# VH/VL binder on a sunflower kinase-like domain: what each replacement did at the interface

The surface covered by this binder is mostly helical, with a loop running along one edge. It is crowded with charge: several arginines stand near glutamates, with small nonpolar patches between them. A good partner therefore has to answer charge with opposite charge and still find greasy spots to rest on. The target is a pyruvate/phosphoenolpyruvate kinase-like domain from sunflower (Helianthus annuus), and the binder is an antibody Fv made of VH and VL.

Structures and verdicts alike were computed, including every call on whether a change helped, hurt or preserved binding; nothing here was measured, and whether any of these designs really binds is unknown.

Target sequence: MRCCTDELRVRAEELFRTATRDVKHYVEFWKQVPPTEPYRVILGDVRDKLYKTRERARHLLAHDISDVPEETN

Starting design: VH: QVQLQESGPGLVKPSETLSLTCTVSGGSISSGGRYWGWIRQPPGKGLEWIGSIYGGELTNYNPSLKSRVTISVDTSKNQFSLKMNSMTAADTAVYYCARIDLYSSSSRPYHFSGIIVYWGQGTLVTVSS VL: QSALTQPPSVSGAPGQRVAISCTGSSAYIGDGNYVHWYQQLPRTAPKLLIYGNDKRRSGVPDRFSGSQSGTSASLVITGLQPEDEADYFCQSSDRILEDLVFGTGTKVTVL

Folding the sequences together gives this model.
Amino acid sequence: MRCCTDELRVRAEELFRTATRDVKHYVEFWKQVPPTEPYRVILGDVRDKLYKTRERARHLLAHDISDVPEETN
Amino acid sequence: QVQLQESGPGLVKPSETLSLTCTVSGGSISSGGRYWGWIRQPPGKGLEWIGSIYGGELTNYNPSLKSRVTISVDTSKNQFSLKMNSMTAADTAVYYCARIDLYSSSSRPYHFSGIIVYWGQGTLVTVSS
Amino acid sequence: QSALTQPPSVSGAPGQRVAISCTGSSAYIGDGNYVHWYQQLPRTAPKLLIYGNDKRRSGVPDRFSGSQSGTSASLVITGLQPEDEADYFCQSSDRILEDLVFGTGTKVTVL
Repeated sequence: MRCCTDELRVRAEELFRTATRDVKHYVEFWKQVPPTEPYRVILGDVRDKLYKTRERARHLLAHDISDVPEETN
Repeated sequence: QVQLQESGPGLVKPSETLSLTCTVSGGSISSGGRYWGWIRQPPGKGLEWIGSIYGGELTNYNPSLKSRVTISVDTSKNQFSLKMNSMTAADTAVYYCARIDLYSSSSRPYHFSGIIVYWGQGTLVTVSS
Repeated sequence: QSALTQPPSVSGAPGQRVAISCTGSSAYIGDGNYVHWYQQLPRTAPKLLIYGNDKRRSGVPDRFSGSQSGTSASLVITGLQPEDEADYFCQSSDRILEDLVFGTGTKVTVL
């Protein structure tokens, strides 16, 4: 099943690109969070939600991600 | 059936820039949901992912190569390209272009893994002084 | 560098069983990662053999099987045939950064 009209799909692609950029920025921030940080659990939850947002945007845009074609003899 | 073919020079001088192009046939590069990438293999050695591009703009590069790699797309020619600056003898390798698909399972539908089903034939690039 | 380690070579007589390990950190093999395997015959491009840890690509003989446990994955060839003599690579990706990483490669020799 296809997501969206063509216009909405363009906007969803832009959302995916933004989410992808945000994940990259947060990874750099996350490297600065020491294991002893008192708020590490909360900061890890934010990281996980950013990753999930990107993946859900990706899933919305693609409906057959693991289409492995048949290998002929 | 998607097919990929590398083209470019087989010989590059040290310090110069490698420029390779991959021509895609049997499918459109502008169709969404696909990653297009480059992998290399030094003679007699293992495979190294160089980088990928999604949607003509989102690039992802191997951290060890990132400073000298650019991947781009030309949708009008149905091609994508690799530029790698400052070539050295250590960069001598067979270069493959590839379509990188994403794999996931129904039990973990939001966990994606890059998978390579379509590879180019490979082109040997020698860096020689 | 090598995030996924494989033995450099394994060998067996025709009909025997060989196993190829692929070991990495939890960033690449473990919870949430998938391991894929490629066969590379001499002077050819690699071709997908096993995907999603344990699924055979259509047309791949059932003597090839894959598995994953902990931070290790394994490719097993039973009933070894002369045409199985090739290089084999495991491959994973980082879930977060999506970097693709290949194993160091294993040469299978049929004695």

Numbering is sequential along each chain, not an antibody scheme. Each variant was built on the best design so far, called the reference.

## VL R to Y at position 57, with VL E to A at position 98

R57 sits in CDR-L2, where it packed on the target's E71 and formed a salt bridge with it. E98, in CDR-L3, packed on the target's R54 and made salt bridges to R54 and R58, with the like-charged E55 close by.

With both replacements on VL, predicted binding was down versus the reference, which stayed as it was. The model gave no trustworthy placement for either new side chain. Both replacements removed a charge that had an opposite partner, a likely reason for the loss, but the pair can't be separated.

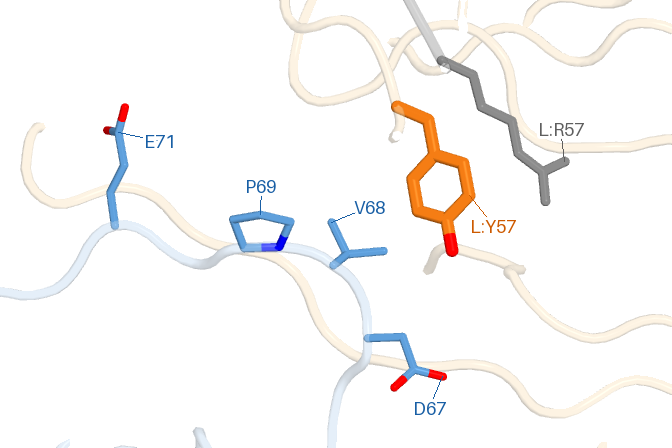
VL R57Y near target residues D67, V68, P69 and E71, with the old side chain in gray, the new one in orange and the target in blue. Each close-up shows one of several predicted models, with close polar atoms joined by dashes; some don't hold up in repeat predictions, and the text doesn't count them.

## VH L to W at position 58

L58 is in CDR-H2, and it packed on the target's F16, R17 and T20.

What L to W at position 58 did, basically, was reduce predicted binding, so the reference kept its leucine. The tryptophan's position was too uncertain to read any contacts from. Its much larger side chain may simply have been too big for the space leucine filled.

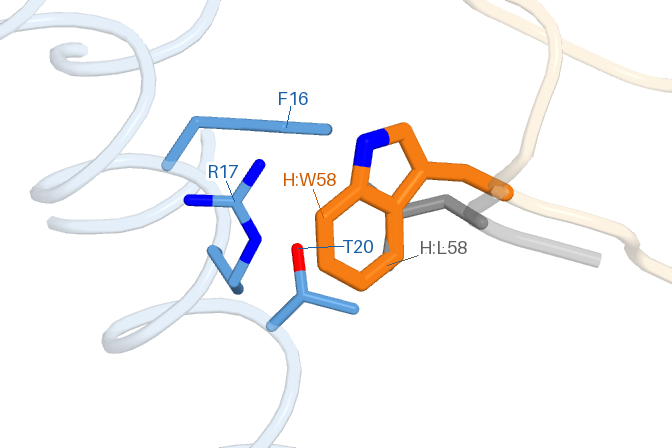
VH L58W, shown with target residues F16, R17 and T20.

## VH L to W at position 102, with VH I to L at position 115

Both residues belong to CDR-H3. L102 packed on the target's R58 and I65, while I115 only grazed V68.

The pair was a gain for predicted binding and became the new reference. W102 now packed on R58 alone, and L115 had no lasting contact with the target. Elsewhere, VH Y54 picked up packing on E13, and VH F112 lost its packing on I65. A broad aromatic ring lying against an arginine is a favorable pairing and may explain the gain, though this variant alone can't say which replacement earned it.

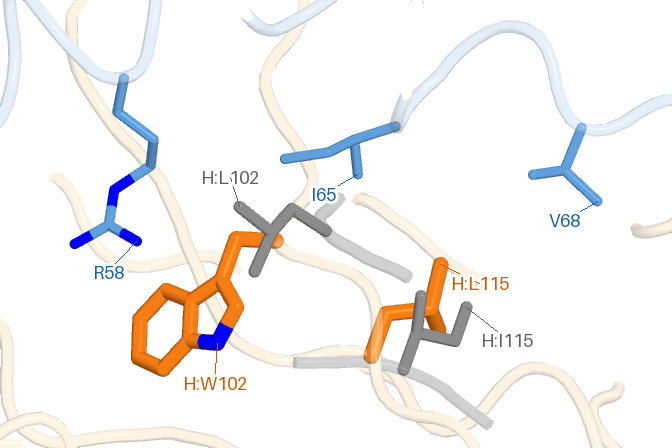
VH L102W and I115L, with target residues R58, I65 and V68.

## VL S to N at position 58

S58 is in CDR-L2, where it packed on the target's E70.

Relative to the reference, S to N at position 58 seemed to leave predicted complex formation unaffected, and it was not carried forward. N58 still packed on E70 and added a backbone-to-backbone H-bond with E71. VL K47 also came to pack on E71, and VL R57 on V68 and P69. One polar side chain had replaced another, and the extra contacts brought no visible benefit.

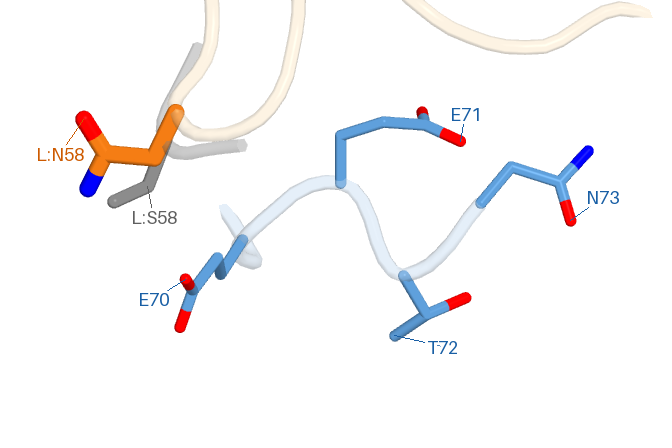
VL S58N beside target residues E70, E71, T72 and N73.

## VH G to L at position 55

G55 is in CDR-H2 and made only slight contact with the target's R17.

For the binder carrying G to L at position 55, predicted association with the target was favored over the reference, and L55 was carried forward. The leucine itself did little, brushing E13 and R17. The larger changes were in CDR-H1: G32 gained a backbone H-bond to H63, and R34 both H-bonded to and packed on H63. VL E98 was also no longer close to the like-charged E55. These changes may account for the gain better than leucine's own faint contacts do.

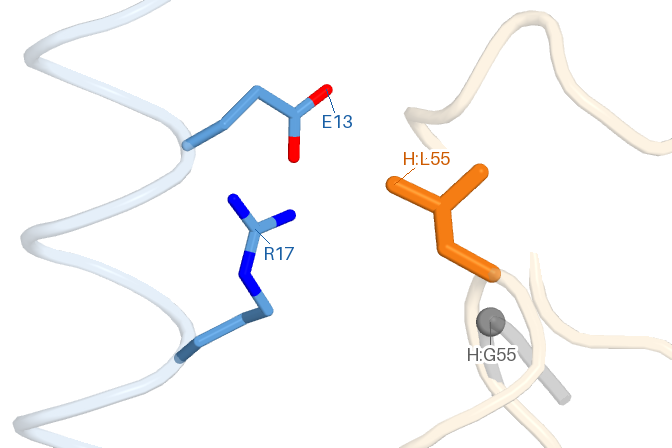
VH G55L, with target residues E13 and R17.

## VL S to I at position 58

Position 58 of VL came up again, this time with a nonpolar replacement. The serine was still packing on the target's E70.

S to I at position 58 on VL: predicted binding flat versus the reference, which kept serine. I58 lost the packing on E70 and only skimmed P69. That the loss cost nothing suggests the serine's contact was worth little.

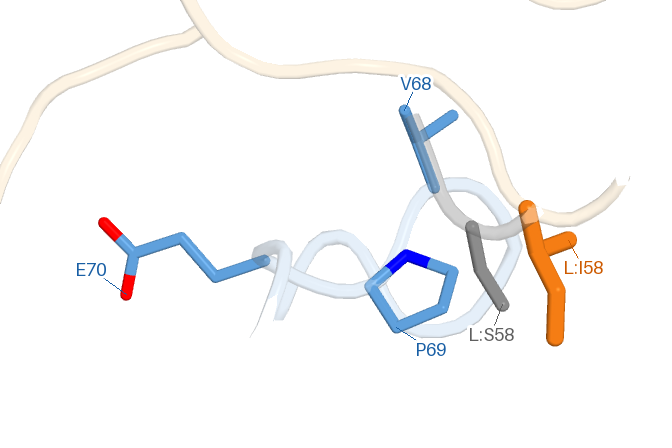
VL S58I near target residues V68, P69 and E70.

## VH Y to F at position 54, with VL S to I at position 58

Y54, in CDR-H2, H-bonded to the target's E13 and packed on E13 and F16. S58 on VL packed on E70, as before.

What this pair did, basically, was cut predicted binding by a large margin, and the reference stood. Neither new side chain could be placed with confidence. Since S to I at VL position 58 was neutral by itself on this same reference, the suspicion falls on Y54. Phenylalanine keeps the ring but lacks the hydroxyl, so it can't replace the side-chain H-bond to E13.

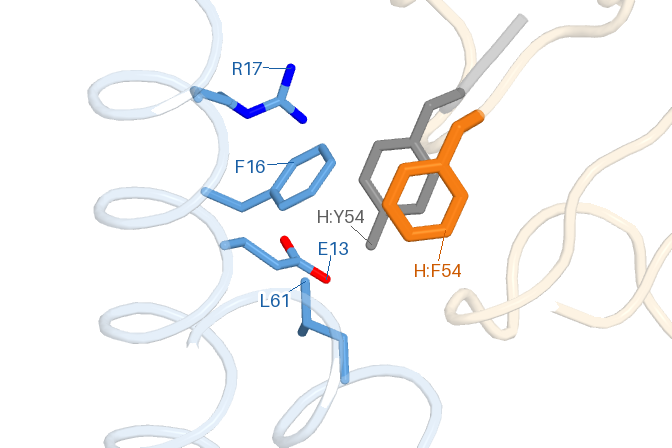
VH Y54F, shown with target residues E13, F16, R17 and L61.

## VH D to G at position 101, with VL R to Y at position 57

D101, in CDR-H3, made only marginal contact with the target's I65. VL R57 packed on V68 and E71, and its side chain H-bonded to the backbone of P69.

The pair was a heavy loss for predicted binding, and neither replacement was kept. The whole pose shifted. G101 now just touched D67, and Y57 kept packing on V68 but lost the rest. VH R34 and G32 gave up their contacts with H63, while R34 packed on I65, VH L58 on F16 and VH L115 on V68. Losing the arginine's charge near E71 may have contributed, but the two replacements can't be told apart.

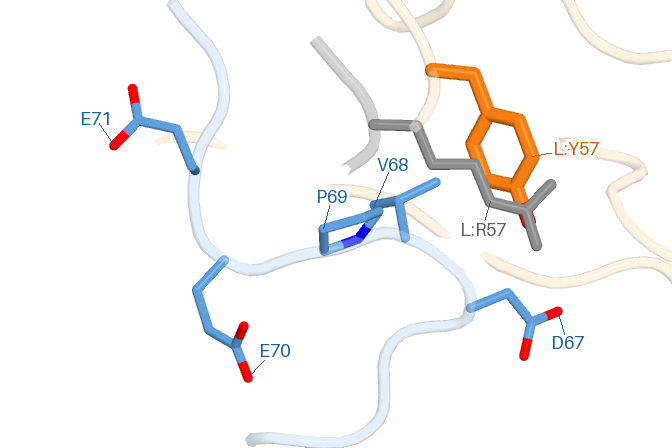
VL R57Y, with target residues D67, V68, P69, E70 and E71.

## VH E to R at position 57, with VH Y to P at position 118

E57, in CDR-H2, formed salt bridges with the target's R17 and R21. Y118, late in CDR-H3, barely met P69.

Relative to the reference, this pair seemed to strongly disfavor predicted complex formation, so the reference was unchanged. No reliable contacts could be read for either new residue. E to R put a positive charge where two target arginines had been paired with a negative one, and repulsion is the likeliest problem. Proline's share remains unknown.

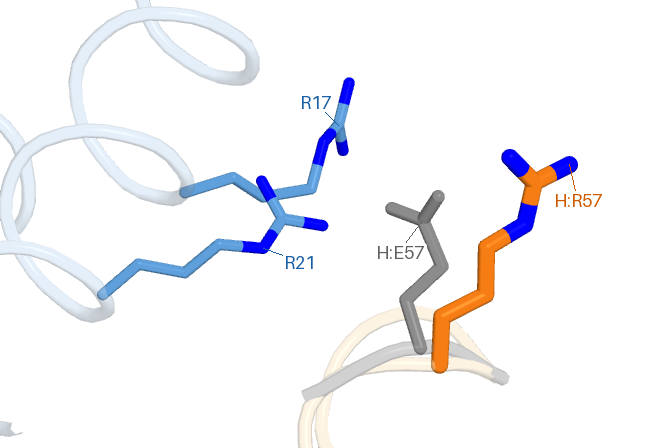
VH E57R laid onto the earlier design's pose, with target residues R17 and R21.

## VH G to S at position 114

G114 is in CDR-H3 and had no lasting contact with the target.

For the binder carrying G to S at position 114, predicted association with the target was favored over the reference, and the serine was carried forward. S114 didn't touch the target either. The listed changes were actually losses: VH E57's salt bridges with R17 and R21, and VL S58's packing on E70. The contacts don't explain this gain.

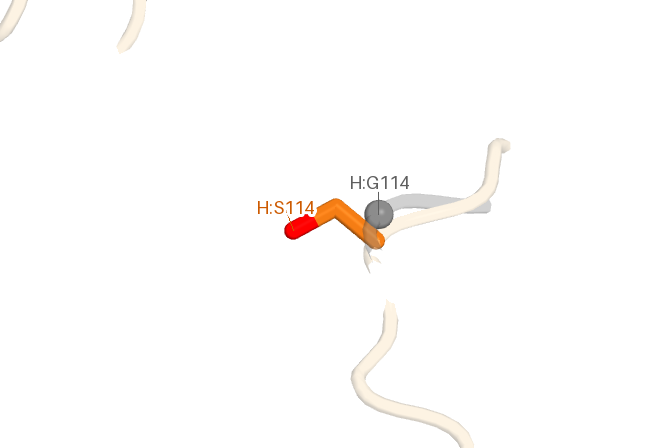
VH G114S, where no target residue is close enough to be drawn.

## VH S to A at position 31, with VL E to N at position 98

S31, in CDR-H1, lightly touched the target's R9, E13 and H63. VL E98 packed on R54 and held salt bridges to R54 and R58.

S to A on VH plus E to N on VL: predicted binding down versus the reference, which was retained. A31 gained a backbone H-bond to R9, but N98 only grazed R58, and VH Y35 lost its H-bond to R58. Asparagine is polar but uncharged, so it can't form those salt bridges, which is a probable cause. The alanine's part wasn't isolated.

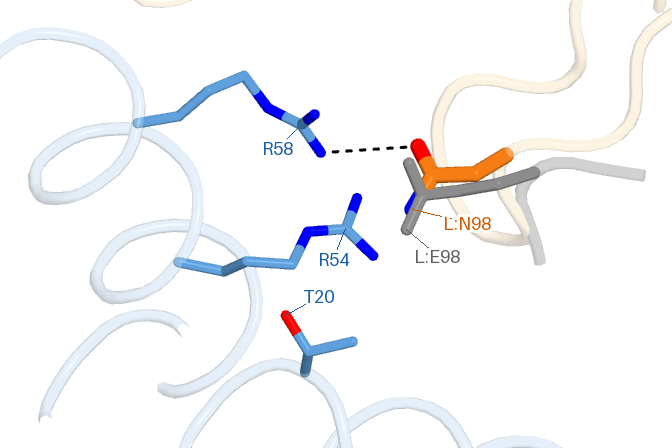
VL E98N beside target residues T20, R54 and R58.

## VH N to A at position 60, with VL Y to F at position 51

N60, in CDR-H2, made faint contact with the target's K24. VL Y51 is a framework residue, and it packed on I65.

What the pair did, basically, was leave predicted binding as it was, and the reference was not updated. A60 still only brushed K24, while F51 packed on V68 instead of I65. An aromatic ring remained against a nonpolar target residue, which may be why nothing was lost.

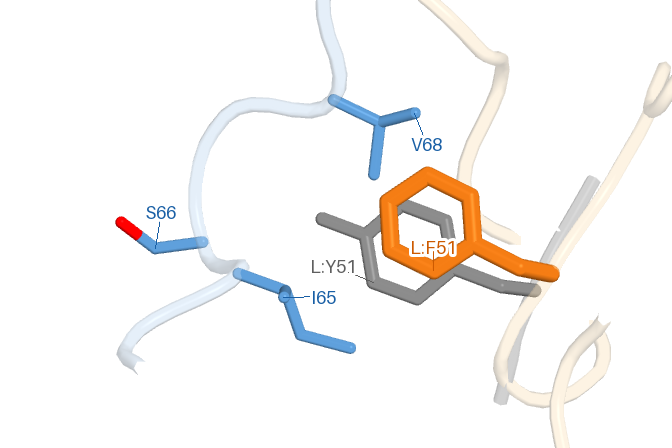
VL Y51F, with target residues I65, S66 and V68.

## VL Y to F at position 51

This variant tested the framework replacement alone, again starting from a tyrosine packed on the target's I65.

Y to F at position 51 was neutral for predicted binding, and tyrosine stayed in the reference. F51 again packed on V68. VH E57 regained a salt bridge with R21, and VL R57 packed on V68. The hydroxyl seems dispensable here, unlike the apparent case at VH Y54.

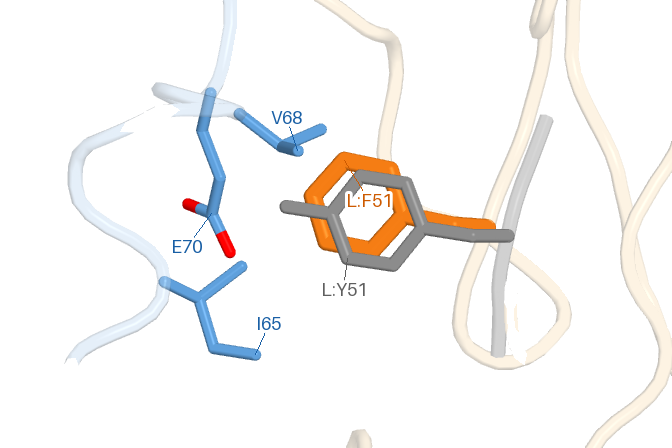
VL Y51F near target residues I65, V68 and E70.

## VH W to V at position 102

W102, the CDR-H3 tryptophan acquired earlier, now packed on the target's F16, R58 and A62.

Relative to the reference, W to V at position 102 seemed to disfavor predicted complex formation by a wide margin, so tryptophan stayed. The pose shifted, and V102 packed on I65 instead. VH Y54 lost its H-bond to and packing on E13, and VH Y35 its packing on F16. VH L55 gained packing on E13, and E57 packing and a salt bridge with R17, evidently without making up the difference. Valine is small and not aromatic, so it probably can't cover what the tryptophan did.

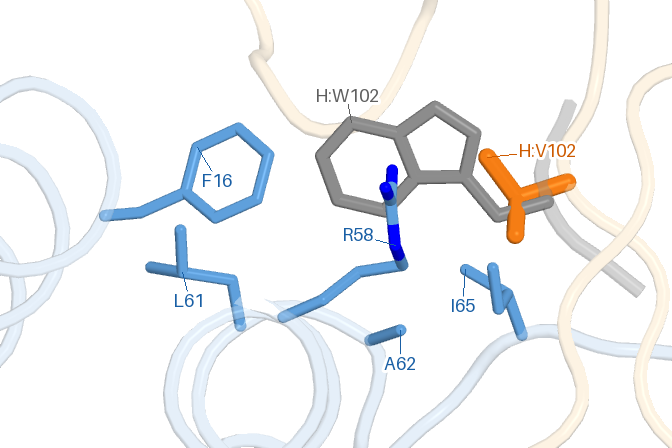
VH W102V, shown with target residues F16, R58, L61, A62 and I65.

## VL R to V at position 95

R95, in CDR-L3, H-bonded to the target's Y51 and made a backbone H-bond to R54.

For the binder carrying R to V at position 95, predicted association with the target was on par with the reference, which kept arginine. V95 packed on Y51 and retained the backbone H-bond to R54, while VH E57 regained salt bridges with R17 and R21. Nonpolar packing on the tyrosine may have offset the lost H-bond.

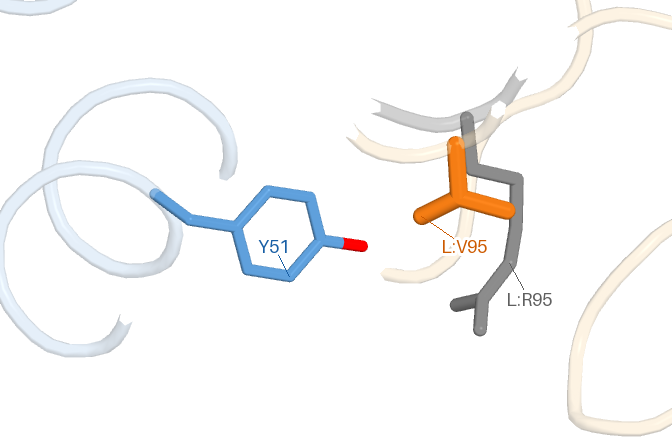
VL R95V, with target residue Y51.

## VL S to Y at position 58

In the current reference, S58 made a backbone H-bond to the target's D67 and packed on it.

S to Y at position 58 on VL: predicted binding flat versus the reference, so serine remained. Y58 packed on P69 instead. Swapping a polar contact for one between an aromatic ring and a proline apparently came out even.

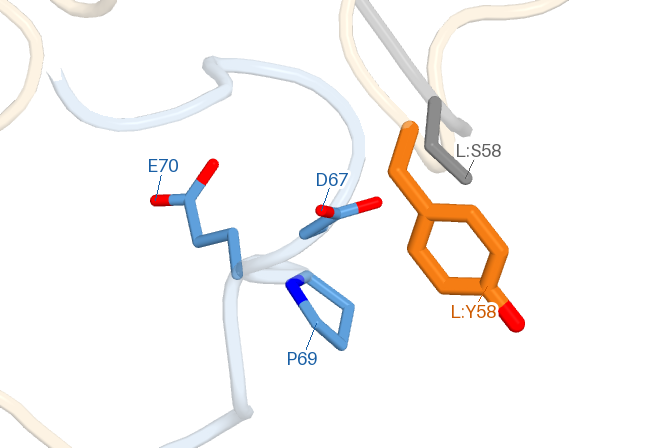
VL S58Y near target residues D67, P69 and E70.

## The overall best, and what this target wants

The best design was the one with VH L55, W102, S114 and L115. Its predicted binding was far better than the starting design's, with moderate confidence in the modelled interface.

Final design: VH: QVQLQESGPGLVKPSETLSLTCTVSGGSISSGGRYWGWIRQPPGKGLEWIGSIYLGELTNYNPSLKSRVTISVDTSKNQFSLKMNSMTAADTAVYYCARIDWYSSSSRPYHFSSLIVYWGQGTLVTVSS VL: QSALTQPPSVSGAPGQRVAISCTGSSAYIGDGNYVHWYQQLPRTAPKLLIYGNDKRRSGVPDRFSGSQSGTSASLVITGLQPEDEADYFCQSSDRILEDLVFGTGTKVTVL

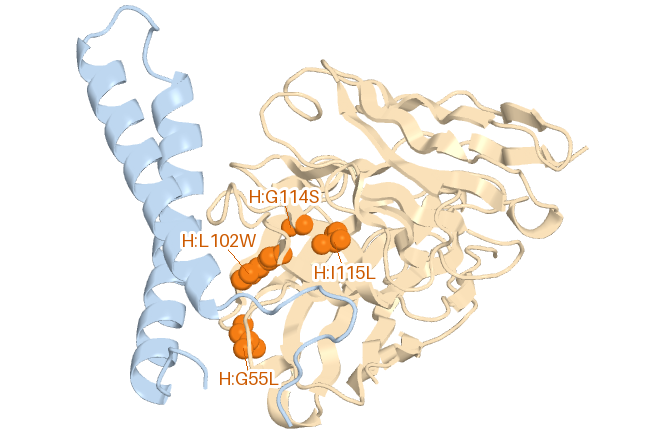
The whole final complex, with the target in pale blue, the binder in pale orange and the side chains that differ from the start as orange spheres.

The predictions favor a large aromatic at VH 102, against the target's F16, R58 and A62. Tryptophan arrived with a second replacement, but going back to a small side chain, valine, was costly. They also favor tyrosine at VH 54, where the hydroxyl appears to matter for E13, and a mid-sized nonpolar residue at VH 58, where leucine did better than tryptophan. Leucine at VH 55 and serine at VH 114 helped as single replacements, though neither made much direct contact.

Charge should complement the target's. An acid at VL 98 suits R54 and R58: both neutral replacements there came with losses, although each had a companion. An arginine at VH 57, facing R17 and R21, is best avoided, with the same caveat. Keeping arginine at VL 57 looks prudent, but its replacement was never tested alone.

Other positions looked forgiving. VL 58 accepted asparagine, isoleucine and tyrosine without a predicted change, VL 51 accepted phenylalanine, and VL 95 accepted valine, which kept the backbone H-bond to R54. These are the better places to make changes for other reasons, while VH 54 and VH 102 are the ones to protect.